Client: My target is a GHKL domain-containing protein from Bacteroidota. Where does the minibinder sit on it?

Consultant: Along an exposed strand and the helices flanking it. All structures and binding effects here are computed, not measured.

Client: The target sequence is: MNLTFNFIKSVSNIYDEMIENGFSLVYLGEFSHEITKMFTQMAESDMEKNSEERSVQRKVYHVMVETLQNMNKHSDEIKDGNIGNGLFIIGKKQDTYYIITSNKVAEQHKEPLERALNQVNAATKEELNQMYRKQIREGKLSDKGGAGLGLIDIARKIGEPLNYQFLQLDESNYFFILKVEINAKKFGKEN

The 65-residue starting binder is: EKPYKVTGKIEPFSDKYYLATIERIDKKTGDVFTTYILFEKKPETTKIGKELFNILLEKALKLNQ

What does mutating binder Phe39 to Ile do?

Consultant: Predicted binding is about the same. This position is on the binder's third strand, which pairs with the target's strand, but either side chain only grazes target Leu28.

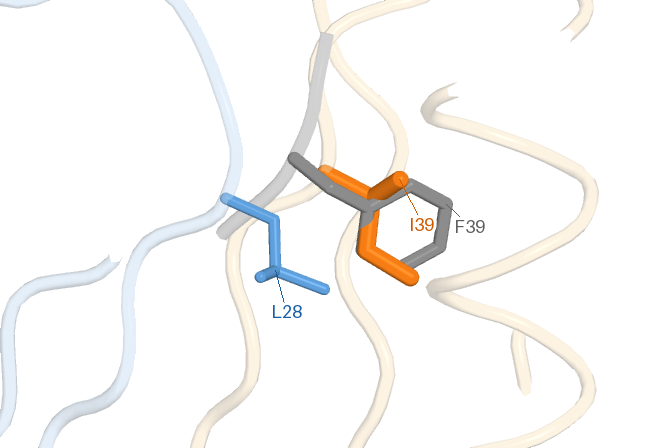
Binder Phe39 to Ile near target Leu28, with the old side chain gray, the new one orange and the target blue. Only one of the repeated predictions is pictured each time, with dashes for its possible hydrogen bonds; the text counts only contacts that most of the models share.

Client: What about Leu38 to Phe with Thr45 to Gln?

Consultant: No real change is predicted. On the third strand, Phe38 keeps leucine's contacts and adds target Leu25, Phe39 and Met42. In the binder's helix, Gln45 skims target Leu28 as threonine does. More contact need not mean a better design.

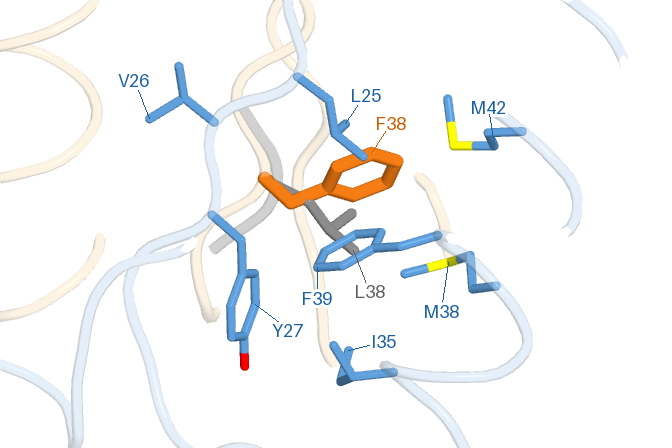
Binder Leu38 to Phe among target Leu25, Tyr27, Met38, Phe39 and Met42.

Client: And Phe33 to Thr with Phe39 to Leu?

Consultant: Expected binding is again level, so the start remains the best design so far. Binder residue 33 trades packing against target Asn21 for a hydrogen bond to the target's Ile19 backbone. Binder Leu39 rests on target Leu28, while binder Thr35 loses its hydrogen bond to target Tyr15.

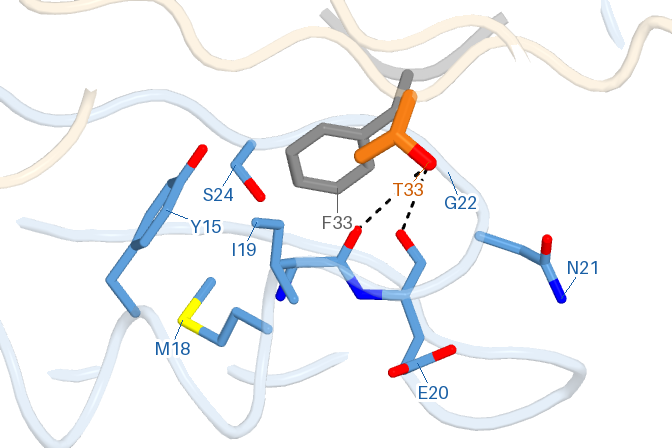
Binder Phe33 to Thr near target Tyr15, Ile19 and Asn21.

Client: How does Leu56 to Phe fare?

Consultant: It is expected to be a stronger binder and becomes the best design so far. Both side chains reach from the binder's helix to target Tyr15, and binder Leu52 now also meets target Ile8. The larger aromatic ring probably fills this hydrophobic patch better.

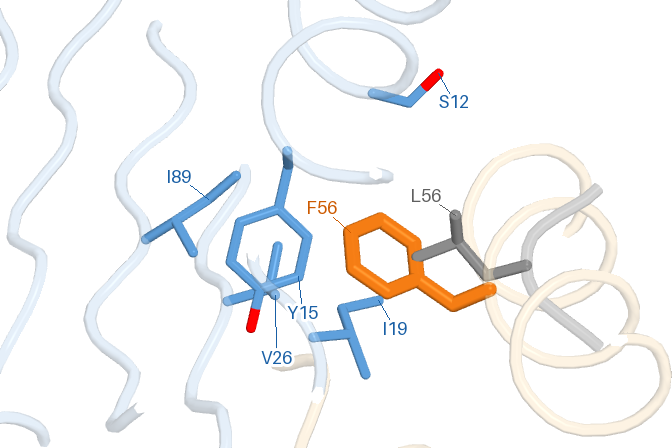
Binder Leu56 to Phe near target Tyr15, Ile19 and Val26.

Client: On that background, what of Phe39 to Leu with Glu40 to Met?

Consultant: A predicted loss. Binder Leu39 and Met40 both engage target Leu28, and a like charge beside target Glu30 disappears, though binder Phe33 loses contact with target Glu20. These mostly favorable-looking changes don't explain the result.

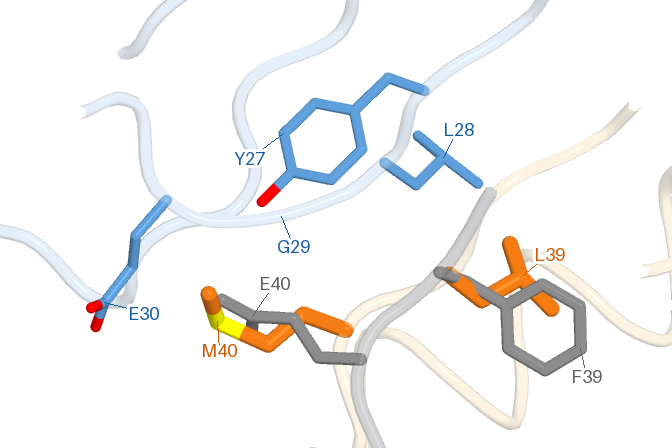
Binder Glu40 to Met and Phe39 to Leu beside target Tyr27 through Glu30.

Client: And Leu19 to Val with Glu51 to Ile?

Consultant: This variant brings a predicted gain, and both mutations carry forward. In the binder's helix, Glu51 has no stable partner, whereas Ile51 lies against target Ile8, a sensible hydrophobic match. On the second strand, Val19 gives up a faint touch on target Met42. Neither mutation is tested alone, so the credit can't be divided.

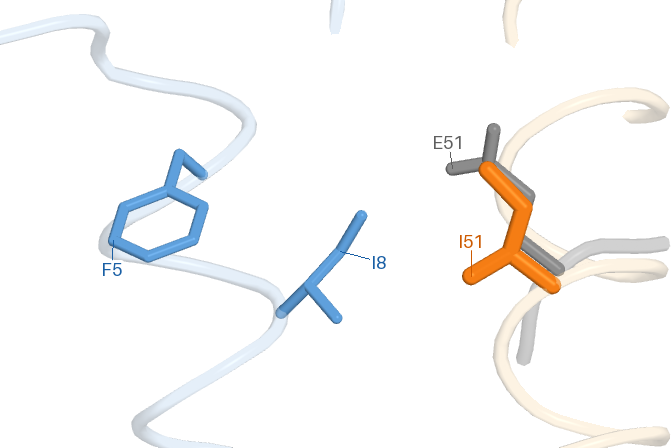
Binder Glu51 to Ile near target Phe5 and Ile8.

Client: What happens with Tyr36 to Arg and Ala60 to Gln?

Consultant: The variant is expected to be a stronger binder, making it the best design so far. Binder Arg36 retains the backbone pairing with target Ser24 and Val26. It also lies against target Met42, hydrogen-bonds to that residue's backbone and forms a salt bridge with target Asp46. From the binder's helix, Gln60 adds a hydrogen bond to target Tyr15. Either mutation could contribute.

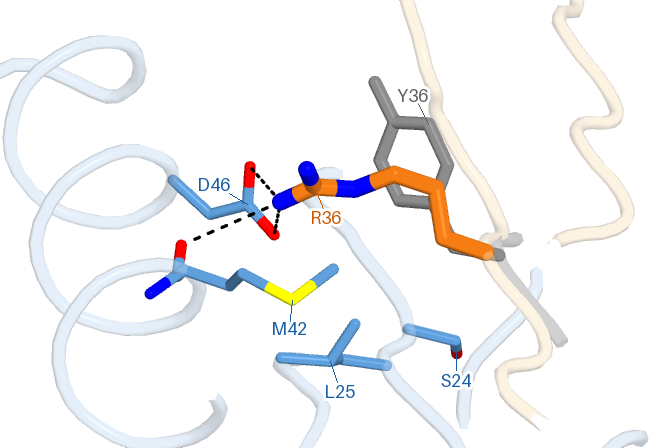
Binder Tyr36 to Arg near target Leu25, Met42 and Asp46.

Client: Then Arg36 to Ser with Gln60 to Trp?

Consultant: That is expected to be a weaker binder. Its Trp60 still hydrogen-bonds to target Tyr15 and adds packing with target Ile19, but its short Ser36 keeps only the backbone pairing. Losing arginine's reach is a plausible cause, though this pair doesn't isolate it.

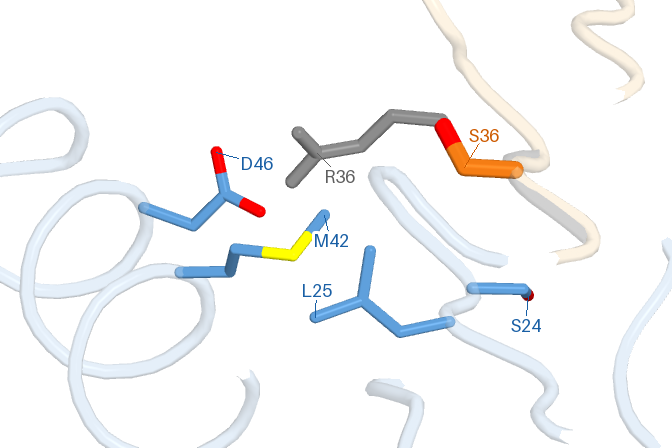
Binder Arg36 to Ser near target Ser24, Met42 and Asp46.

Client: What about Arg24 to Glu with Glu44 to Arg?

Consultant: The pair gives a predicted loss. On the binder's second strand, Arg24 donates hydrogen bonds to the backbone of target Ile19 and Glu20, which glutamate cannot do. Arg44, in the binder's helix, gains a hydrogen bond to target Asn82, apparently without making up the difference.

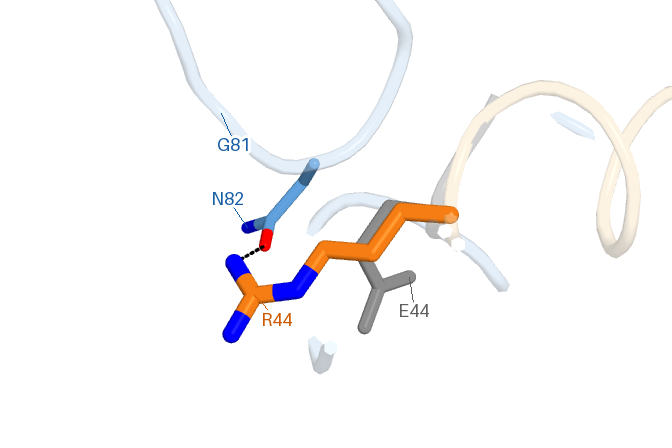
Binder Glu44 to Arg beside target Gly81 and Asn82.

Client: And Leu52 to Ala alone?

Consultant: A weaker binder is expected. Leu52 in the binder's helix nestles against target Ile8 and Val11. Alanine scarcely reaches the target, and binder Ile48 also loses contact with target Leu28, suggesting an underfilled hydrophobic patch.

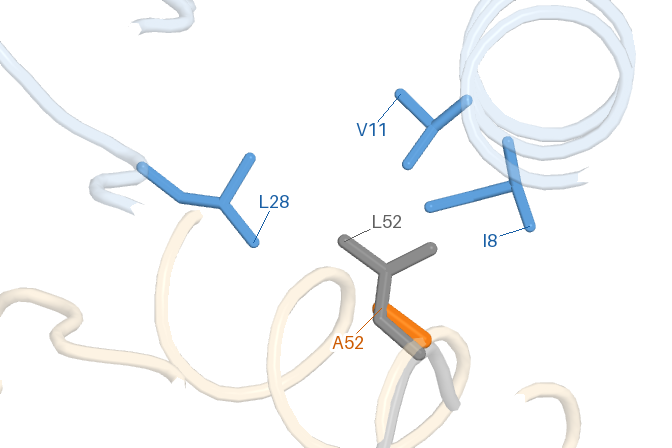
Binder Leu52 to Ala near target Ile8, Val11 and Leu28.

Client: How about Tyr17 to Asn?

Consultant: The predicted loss is large. From the binder's second strand, the tyrosine ring covers target Tyr27, Ile35 and Met38, a largely nonpolar surface that small, polar asparagine seems unable to fill. The salt bridge from binder Lys16 to target Glu34 also goes.

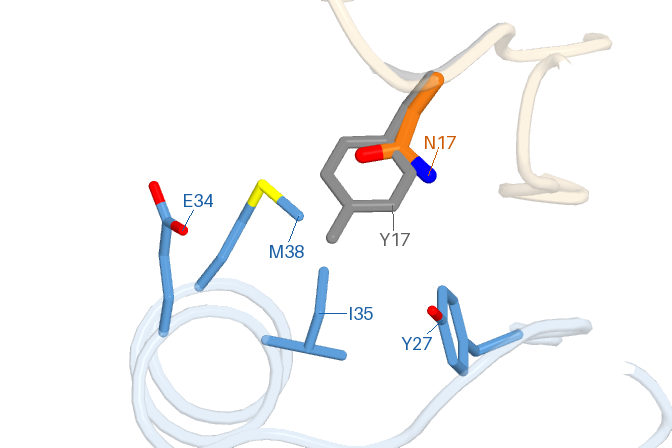
Binder Tyr17 to Asn near target Tyr27, Glu34, Ile35 and Met38.

Client: What do Arg24 to Gln and Thr35 to Ile do together?

Consultant: This variant is expected to be a far weaker binder. Its Gln24 makes none of arginine's bonds to the target loop. On the third strand, Ile35 still touches target Tyr15 but has no hydroxyl to bond with it, and packing against target Ser24 is lost. Both mutations may matter.

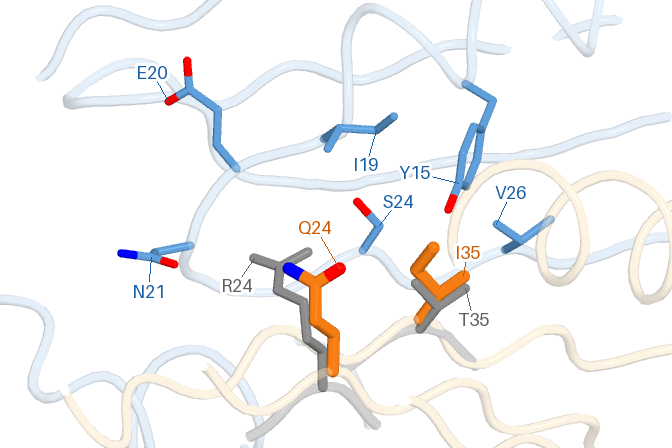
Binder Thr35 to Ile and Arg24 to Gln near target Tyr15, Ile19, Glu20 and Ser24.

Client: And Arg24 to Met with Glu40 to Ala?

Consultant: A large predicted loss. Beforehand, binder Arg24 bonds to the target's Ile19 and Glu20 backbone, and binder Glu40 to the target's Glu30 backbone. Neither replacement side chain can do that, but the variant can't be placed reliably on the target, so its contacts are unknown.

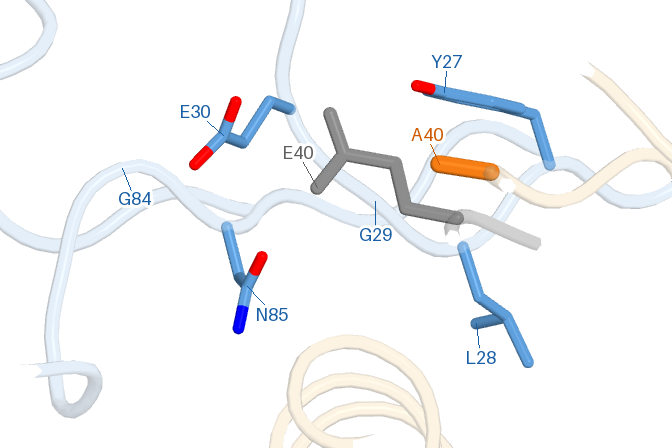
Binder Glu40 to Ala near target Gly29, Glu30 and Asn85.

Client: What of Leu38 to Ile with Thr45 to Met?

Consultant: It is expected to be a weaker binder. Binder Ile38 adds contacts with target Met38, Phe39 and Met42, and binder Met45 with target Ile83. However, binder Tyr17 loses target Met38, and binder Ile48 loses target Thr4. The new packing may come at its neighbors' expense.

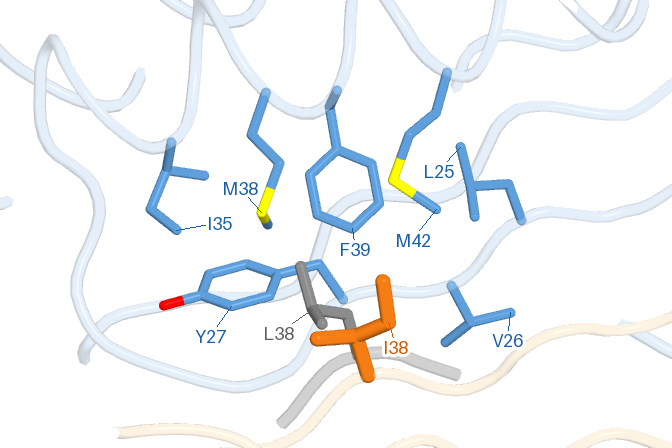
Binder Leu38 to Ile among target Tyr27, Met38, Phe39 and Met42.

Client: How does Arg36 to Lys compare?

Consultant: It is a predicted loss, despite the conserved charge. Binder Lys36 keeps the backbone pairing but drops the contacts with target Leu25, Met42 and Asp46. Arginine's longer reach and broad hydrogen-bonding tip appear to matter here.

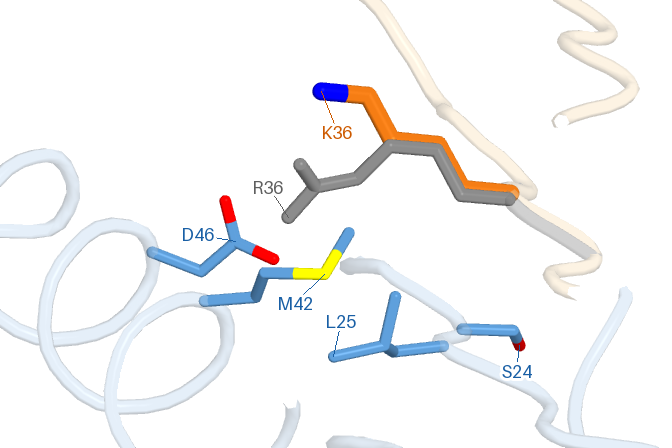
Binder Arg36 to Lys near target Leu25, Met42 and Asp46.

Client: And Arg36 to Lys together with Leu61 to Lys?

Consultant: That is expected to be a far weaker binder than the best design so far. Binder Lys36 again keeps only backbone bonds. Position 61 in the binder's helix has no lasting target contact either way, so contacts don't explain the extra loss. Leucine might support the binder's own fold.

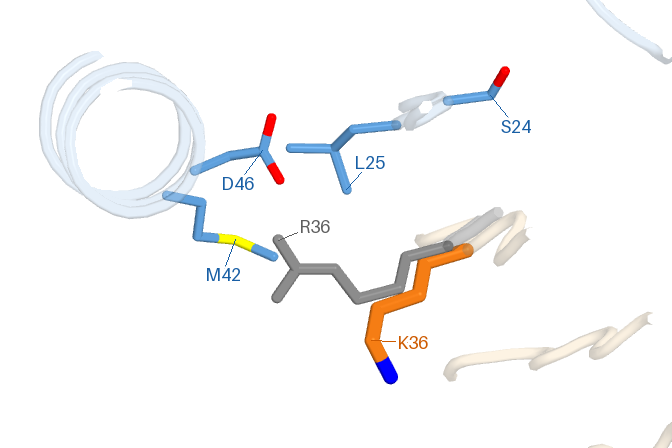
Binder Arg36 to Lys with target Ser24, Leu25, Met42 and Asp46.

Client: What about Ile48 to Leu?

Consultant: Predicted binding is essentially unchanged, so isoleucine stays. From the binder's helix, both touch target Phe7 and Leu28, with leucine exchanging target Thr4 and Ile83 for Ile8. The patch seems to accept either hydrophobic shape.

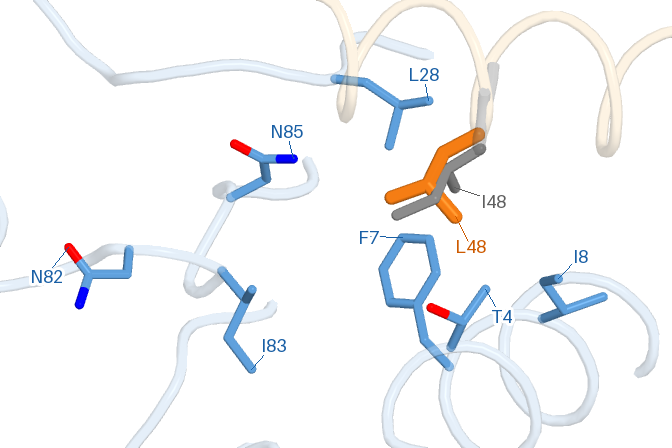
Binder Ile48 to Leu among target Thr4, Phe7, Ile8, Leu28 and Ile83.

Client: And Thr35 to Val with Glu40 to Asp?

Consultant: A loss is predicted. Binder Val35 preserves threonine's packing but not its hydrogen bond to target Tyr15. The shorter Asp40 only brushes target Gly29 and Glu30, losing glutamate's bond to the backbone there. Either missing bond could be responsible.

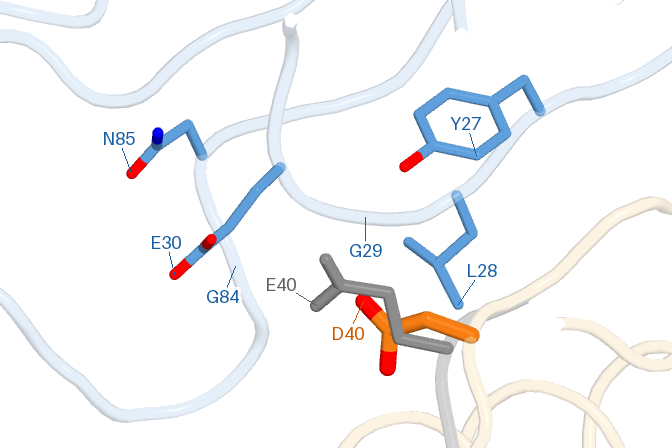
Binder Glu40 to Asp beside target Tyr27 through Glu30.

Client: Which design comes out best overall?

Consultant: The one carrying Leu19 to Val, Tyr36 to Arg, Glu51 to Ile, Leu56 to Phe and Ala60 to Gln. It is expected to be a far stronger binder than the start, and its interface is confidently predicted.

Its sequence is: EKPYKVTGKIEPFSDKYYVATIERIDKKTGDVFTTRILFEKKPETTKIGKILFNIFLEKQLKLNQ

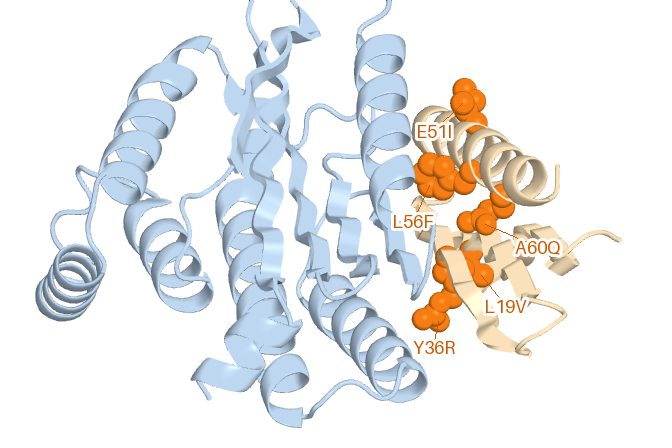
The final complex, with the target pale blue, the binder pale orange and side chains that differ from the start as orange spheres.

Client: So what does this target want from a binder?

Consultant: The predictions favor a strand whose residues 34, 36 and 38 pair with the backbone of target Ser24, Val26 and Leu28, with hydrophobic packing alongside. Binder Tyr17 should cover target Tyr27, Ile35 and Met38. Substantial nonpolar side chains at binder positions 48, 51 and 52 suit the patch around target Ile8, with Phe56 against target Tyr15.

They also favor specific polar partners: binder Arg36 for target Asp46, and binder Arg24 for the backbone of target Ile19 and Glu20. Binder Thr35 and Gln60 bond to target Tyr15, and binder Glu40 looks worth keeping despite nearby target Glu30. Of these polar positions, only 36 is tested alone.

The predictions argue against shrinking binder Tyr17 or Leu52, substituting lysine for Arg36, or stripping those hydrogen-bonding groups, and probably against putting lysine in place of binder Leu61.